Side-chain variants of a nanobody designed against a DUF2442 protein

The target was a bacterial DUF2442 domain-containing protein, with the sequence: MYSGVKEVQPLPDYELLLTFENNEKRIFDMKPCLNKGLFKQLKDISLFNSVHVSFDTIQWDNGLDLCPEFLYTESISYTEKIPLKVQV

The starting nanobody, numbered sequentially and not by an antibody scheme, was: EVQLVESGGGLVQPGGSLTLSCAASGFTFSNYKMAWYRQAPGKKRELVAYINVYGNPYYMKSVKGRFTISRDNAKNSVYLQMNSLRAEDTAVYYCAASHPKTHPEYWGQGTLVTVSS

In silico complex, binder last:
Amino acid sequence: MYSGVKEVQPLPDYELLLTFENNEKRIFDMKPCLNKGLFKQLKDISLFNSVHVSFDTIQWDNGLDLCPEFLYTESISYTEKIPLKVQV
Amino acid sequence: EVQLVESGGGLVQPGGSLTLSCAASGFTFSNYKMAWYRQAPGKKRELVAYINVYGNPYYMKSVKGRFTISRDNAKNSVYLQMNSLRAEDTAVYYCAASHPKTHPEYWGQGTLVTVSS
């Protein structure tokens, strides 16, 4: 069962931390999308950082969105991308 | 004043079809992402489909291939064509609207769909 997105946090280097309704956390890389159509606008970091949850998925202030299924299938598990104990 | 008024609900046999409509007023309709949610008795409200400001639809897995969302910006209306209806589609269906920048969510009153022999 695919869960909707319940939280999103913009990260450096055009990545997104997604929390799905089943509490799974995943990292989604926006860079492959930034050369496509209206998604080029998200290169503006202020607009990129406007990302928020709307109707169980994410959208930006310009009305662009990505569906939950795409976000899930094209992301990677948070624990695979970012080890739990990062040394300072 | 924002209003969303759903219509088209009713009683239908399994395998049948219904078209739901939602008439919107009080805001610039073309600037809003529109959605249909449903809530069956004893269950949480769930997303059925949405259609963004660019006209791109999305469907949750349970209805994909059976339901079609569309919008008509000239009539300030969003529609849900429901085909191949099943008993588990029985619910109150709600129209919802969200502005991308200011993030307000507006909700209609709901229309009841009953799928029963």

All structures and outcomes described here were computed, and none was measured experimentally.

The first variant combined Y58R in CDR2 with E105D in CDR3, and predicted binding fell sharply. The binder's Tyr58 had rested against target Cys67 and Pro68, and its Glu105 against target Phe55. Replacing the ring with a flexible cation and shortening the acid could each have cost packing, but the variant could not be placed reliably on the target.

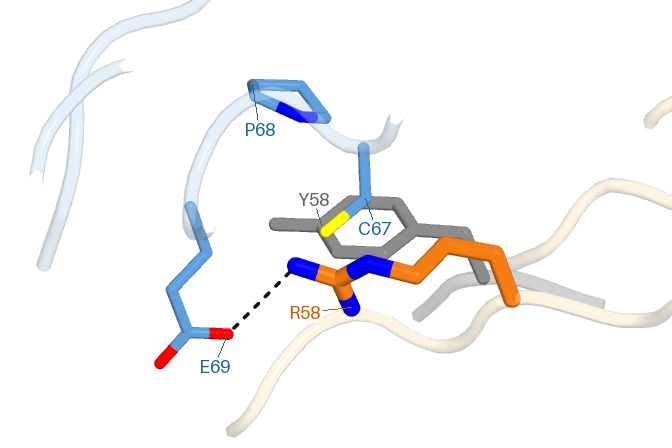
Y58R near target Cys67, Pro68 and Glu69, with the old side chain in gray, the new one in orange and target residues in blue. In every panel, a dashed line is a polar contact in that particular model; the discussion ignores those that don't recur across predictions.

With M34V and A35L in CDR1, the nanobody was predicted to bind far worse. Its Ala35 had lain against target Phe55, which Met34 only grazed. No dependable complex emerged. Leucine may have been too bulky for a space that a methyl group had filled.

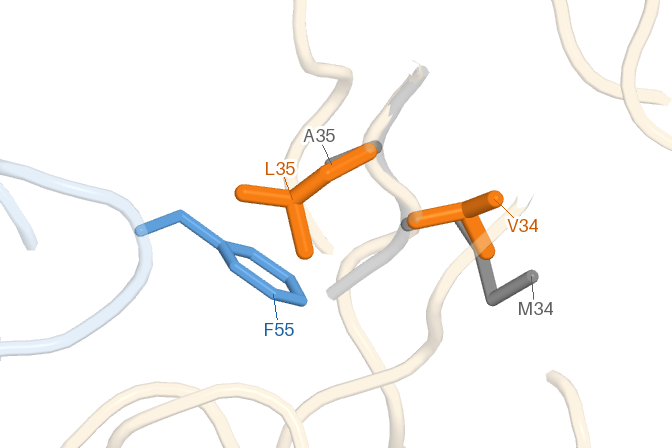
A35L and M34V, overlaid on the earlier design's pose, beside target Phe55.

Introduced into the running best, K33Q and Y54Q severely impaired modelled binding. In CDR1, Lys33 had formed a salt bridge with target Asp65, hydrogen-bonded to the Ser54 backbone and touched Phe55. In CDR2, Tyr54 had covered target Leu38, Gly63 and Leu64 and bonded to the Asn62 backbone. Glutamine supplies neither charge nor ring, which may explain why no clear binding mode remained.

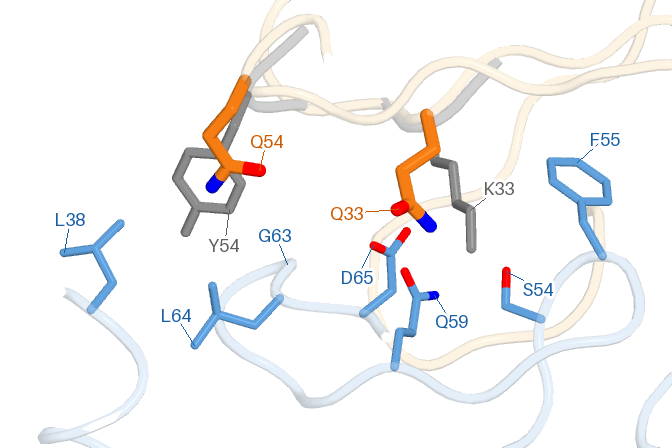
K33Q and Y54Q, overlaid on the earlier pose, with target Leu38, Ser54, Phe55, Gly63, Leu64 and Asp65.

For A97R and S98A in CDR3, predicted binding dropped steeply. The binder's Ser98 had touched target Phe55 and hydrogen-bonded to Ser54, a bond that alanine's side chain cannot make. Arginine added bulk and charge where Ala97 had only brushed target Phe55. The variant's placement was uncertain, and either swap could have been responsible.

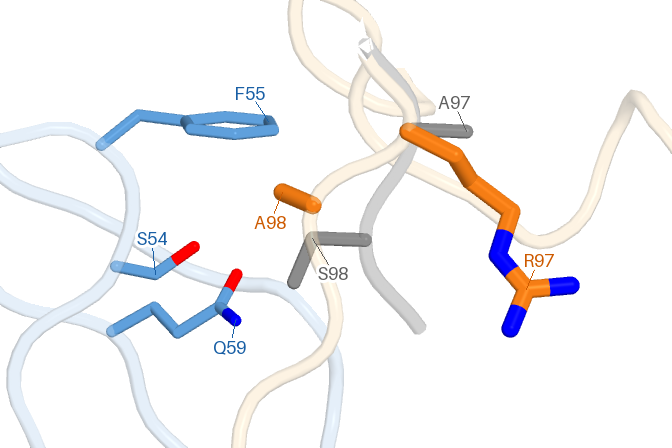
S98A and A97R, overlaid on the earlier pose, with target Ser54, Phe55 and Gln59.

With S98N alone, the nanobody was predicted to bind better. Asn98 kept serine's contacts with target Ser54 and Phe55 and added a hydrogen bond to Gln59. The longer amide, both donor and acceptor, apparently suited these two polar strand residues. This variant became the running best.

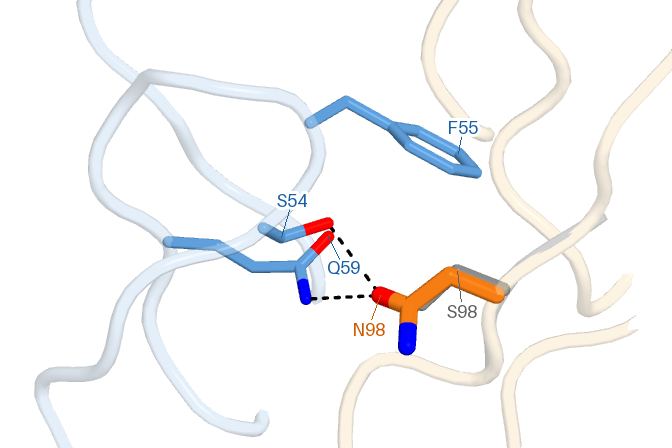
S98N beside target Ser54, Phe55 and Gln59.

Added to that design, Y50W and Y58D in CDR2 greatly weakened computed binding. The binder's Tyr50 had lain against target Thr57 and Asp65, whereas Trp50 met Cys67 and Pro68, the former partners of binder Tyr58. Asp58 scarcely reached target Cys67, and binder Asn52 lost its packing against target Asp65. Tryptophan thus seemed to cover one patch at the expense of another.

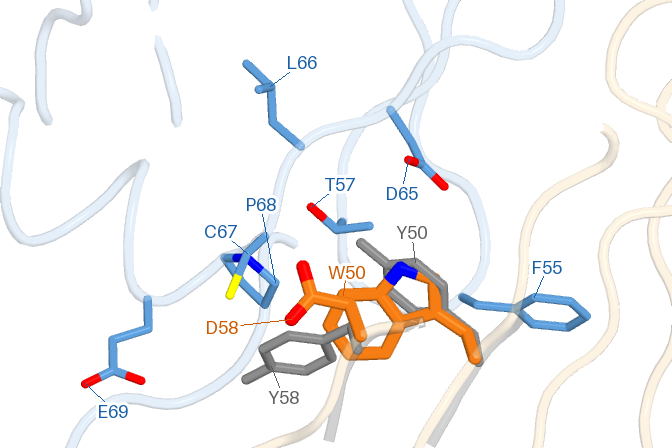
Y50W and Y58D with target Thr57, Asp65, Cys67 and Pro68.

For P100L and E105D in CDR3, expected binding was much lower. The binder's Pro100 had touched target Gly63 and hydrogen-bonded through its backbone to His52, while Glu105 bordered target Phe55. No reliable complex was obtained. Proline's rigidity may have held the loop in shape, although the shorter acid could also have contributed.

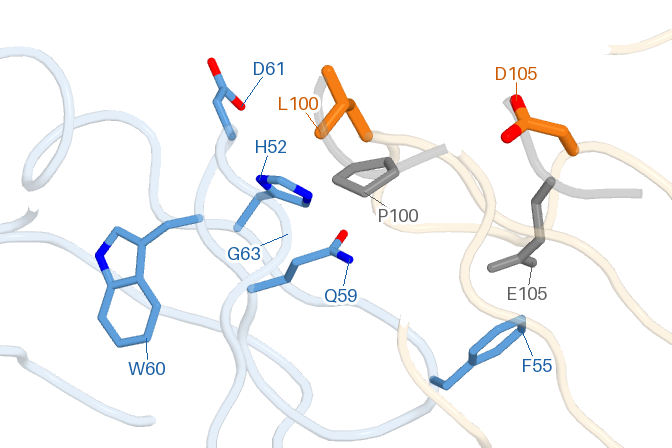
P100L and E105D with target His52, Phe55 and Gly63.

With A35I in CDR1 and H103Y in CDR3, the nanobody was modelled to bind far worse. Its His103 had packed against and hydrogen-bonded to target His52, and Ala35 had adjoined target Phe55. The new contacts could not be established. A second setback with a larger residue at position 35 suggested crowding, though neither swap there was tested alone.

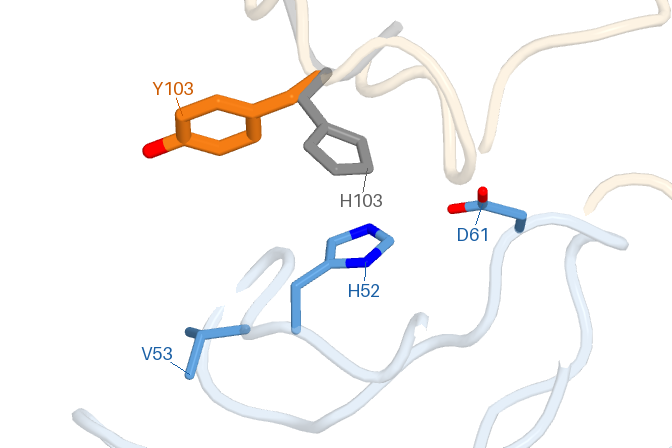
H103Y, overlaid on the earlier pose, with target His52, Val53 and Asp61.

Swapped into the running best, N52M and Y54F in CDR2 strongly impaired predicted binding. The binder's Asn52 had hydrogen-bonded to target Asp65, and its Tyr54 to the backbone of target Asn62. Both swaps removed polar groups facing this target loop, a plausible reason why the variant found no convincing position.

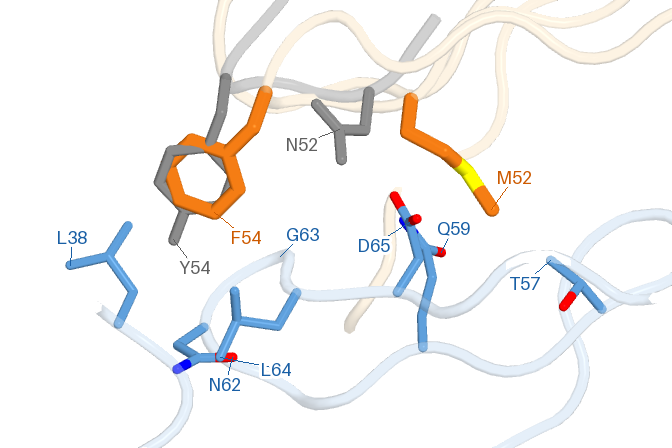
Y54F and N52M with target Leu38, Asn62, Gly63, Leu64 and Asp65.

For Y50L with A97V, computed binding again fell a long way. Leucine removed the binder's flat ring from target Thr57 and Asp65, while valine put a branched side chain at the margin of target Phe55. Either could have spoiled the fit, but there was no trustworthy structure to show how.

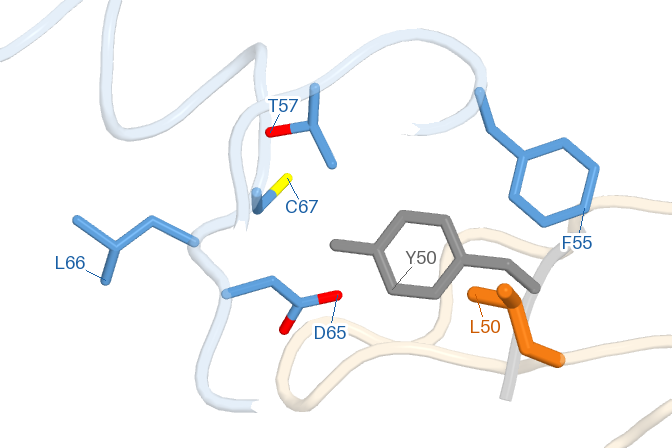
Y50L with target Phe55, Thr57 and Asp65.

With Y50Q alone, the nanobody was predicted to bind worse. Gln50 only skimmed target Ser54, Phe55, Thr57 and Asp65, whereas tyrosine had packed against the latter two. The position appeared to need a broad packing surface that a slender polar chain could not provide.

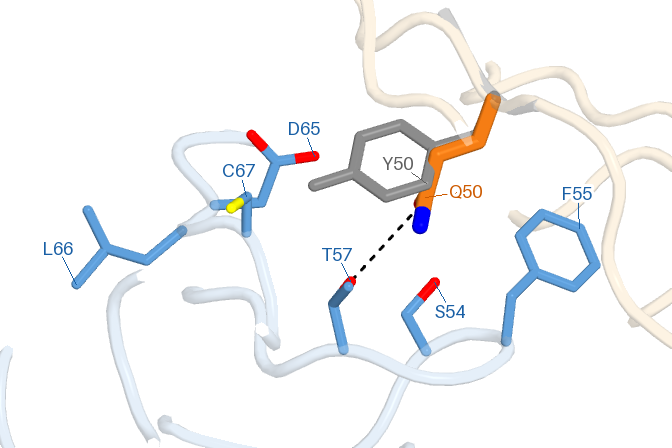
Y50Q with target Ser54, Phe55, Thr57 and Asp65.

Placed in the running best, K33G reduced modelled binding. Gly33 lost the salt bridge to target Asp65, the bond to the Ser54 backbone and most contact with Phe55, and binder Asn98 lost its bond to target Gln59. The binder's Tyr50 gained packing against target Phe55 and a hydrogen bond to Asp65, evidently too little to compensate.

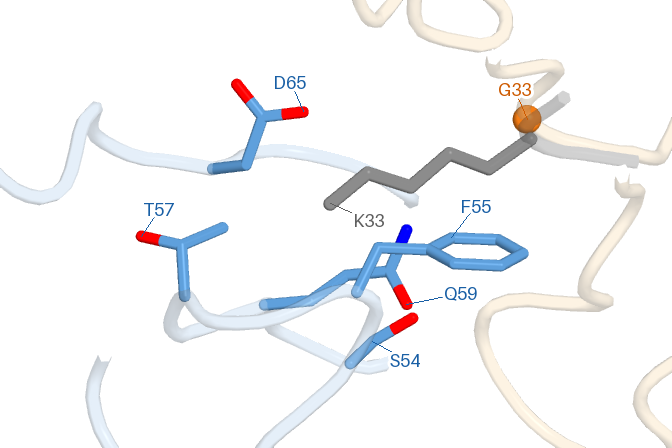
K33G with target Ser54, Phe55, Gln59 and Asp65.

For Y58F with N98T, predicted binding declined sharply. The binder's Phe58 retained the packing against target Cys67 and Pro68. Thr98 still touched target Phe55 but bonded to neither Ser54 nor Gln59, while binder Pro100 gained contact with target Asp61. The missing hydrogen bonds were the likelier cause, although the swaps were not separated.

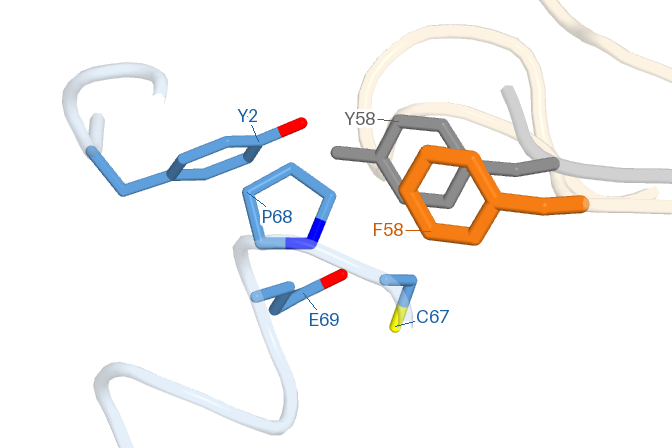
Y58F with target Tyr2, Cys67, Pro68 and Glu69.

With K33Y and N98M in place, the nanobody was expected to bind far worse. The swaps removed the charge that had paired with target Asp65 and the amide that had linked target Ser54 and Gln59. No credible arrangement was found, perhaps because bulkier, less polar residues matched this patch poorly.

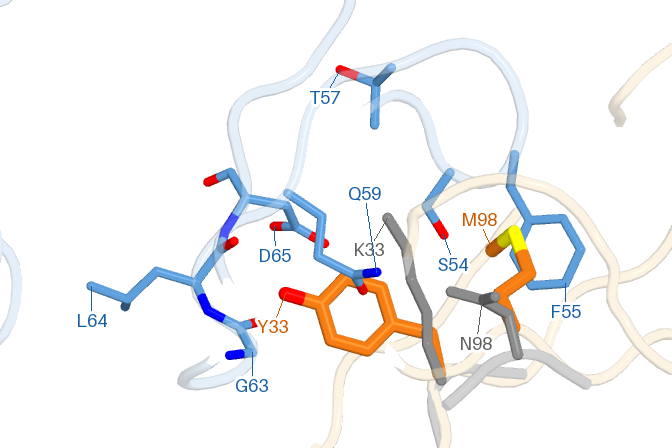
K33Y and N98M, overlaid on the earlier pose, with target Ser54, Phe55, Gln59 and Asp65.

Introduced alone, K33L weakened predicted binding. Leu33 packed against target Phe55 and Gln59 but made neither of lysine's polar contacts. Elsewhere in the binder, Asn52 lost packing against target Asp65 and Asn98 its bond to target Gln59. New contacts from binder Tyr50 to target Asp65 and Cys67, and from binder Trp107 to target Phe55, did not make up the difference. As with glycine, the result suggested that lysine's charged tip mattered.

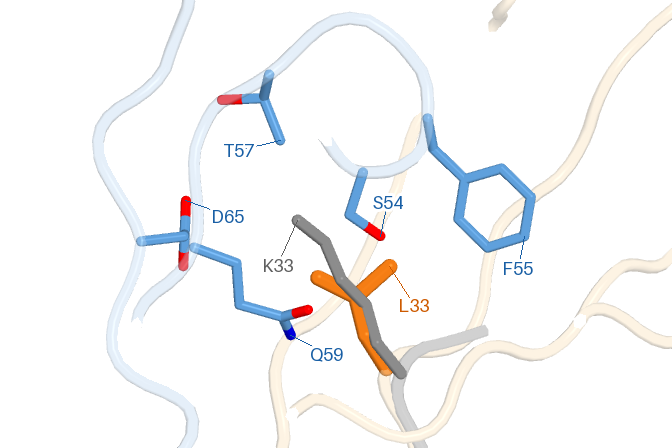
K33L with target Ser54, Phe55, Gln59 and Asp65.

For V53I in CDR2 with P104V in CDR3, computed binding rose. Ile53 lay against target Gly63 as valine had, and neither residue at binder position 104 touched the target consistently. The binder's Tyr50 gained packing against target Phe55, hinting at a small adjustment in fit, but contacts at the swapped positions did not explain the gain. Both swaps were carried forward.

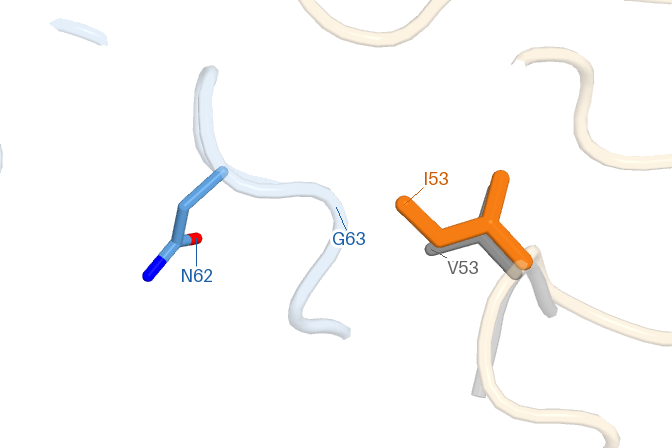
V53I beside target Asn62 and Gly63.

With N98L in this new running best, the nanobody was predicted to bind far worse. Leucine resembles asparagine in size but cannot make its hydrogen bonds to target Ser54 and Gln59, and the complex could no longer be modelled with confidence. This single swap pointed to a need for polarity at position 98.

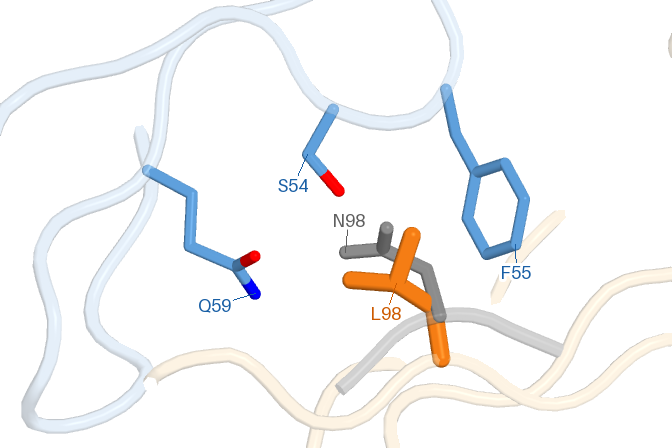
N98L with target Ser54, Phe55 and Gln59.

Swapped into the running best, Y50F and H103R improved predicted binding. The binder's Phe50 preserved the packing against target Phe55, Thr57 and Asp65, suggesting that the hydroxyl was dispensable. Arg103 kept histidine's packing and hydrogen bond with target His52, and added a bond to the target's Ser50 backbone and a salt bridge with Asp61. Arginine's reach and charge offered a plausible explanation, although neither swap was isolated. Both were retained.

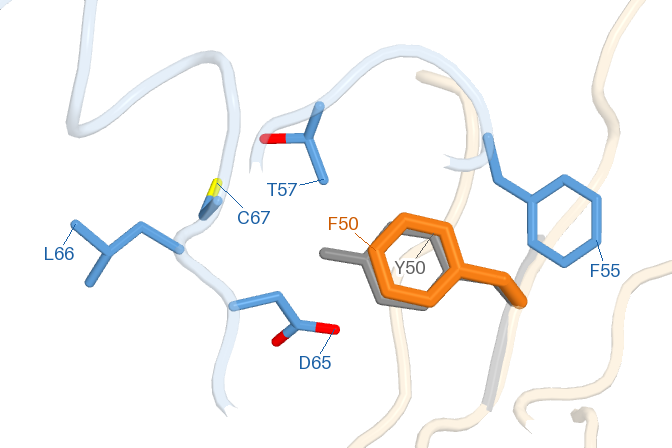
Y50F with target Phe55, Thr57 and Asp65.

The best design overall carried Y50F, V53I, S98N, H103R and P104V, and was predicted to bind far better than the start, with a confidently modelled interface. Its sequence was: EVQLVESGGGLVQPGGSLTLSCAASGFTFSNYKMAWYRQAPGKKRELVAFINIYGNPYYMKSVKGRFTISRDNAKNSVYLQMNSLRAEDTAVYYCAANHPKTRVEYWGQGTLVTVSS

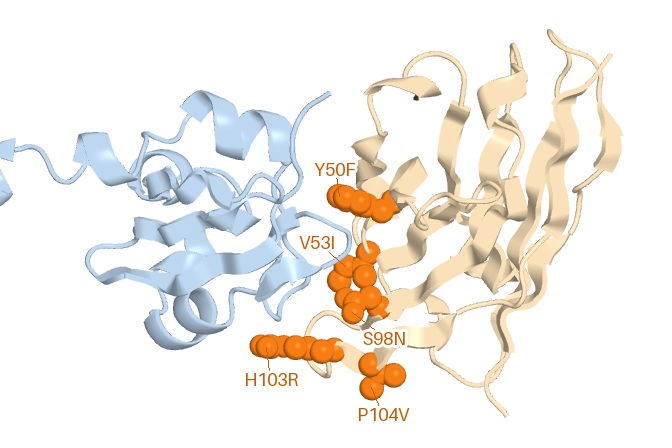
The final complex, with the target in pale blue, the binder in pale orange and side chains that differ from the start as orange spheres.

Taken together, the predictions favored a binder that surrounded the target's Phe55 and satisfied the polar groups nearby. The binder's Lys33, Ala35, Tyr37, Leu47, Phe50, Ala96 and Asn98 enclosed that ring. Single swaps gave the firmest support to a lysine at 33 for target Asp65, an asparagine at 98 for target Ser54 and Gln59, and an aromatic ring at 50. Paired swaps more tentatively favored an arginine at 103 near target His52 and Asp61, a ring at 58 against target Cys67 and Pro68, and binder Asn52, Ile53, Tyr54 and Pro100 along the target loop from Asn62 to Asp65. The predictions disfavored replacing the hydrogen-bonding side chains at 33 and 98 with nonpolar ones and, less certainly, doing so at 52 and 54, enlarging Ala35 or Ala97, shortening Glu105, or placing tryptophan at 50 or a charge at 58.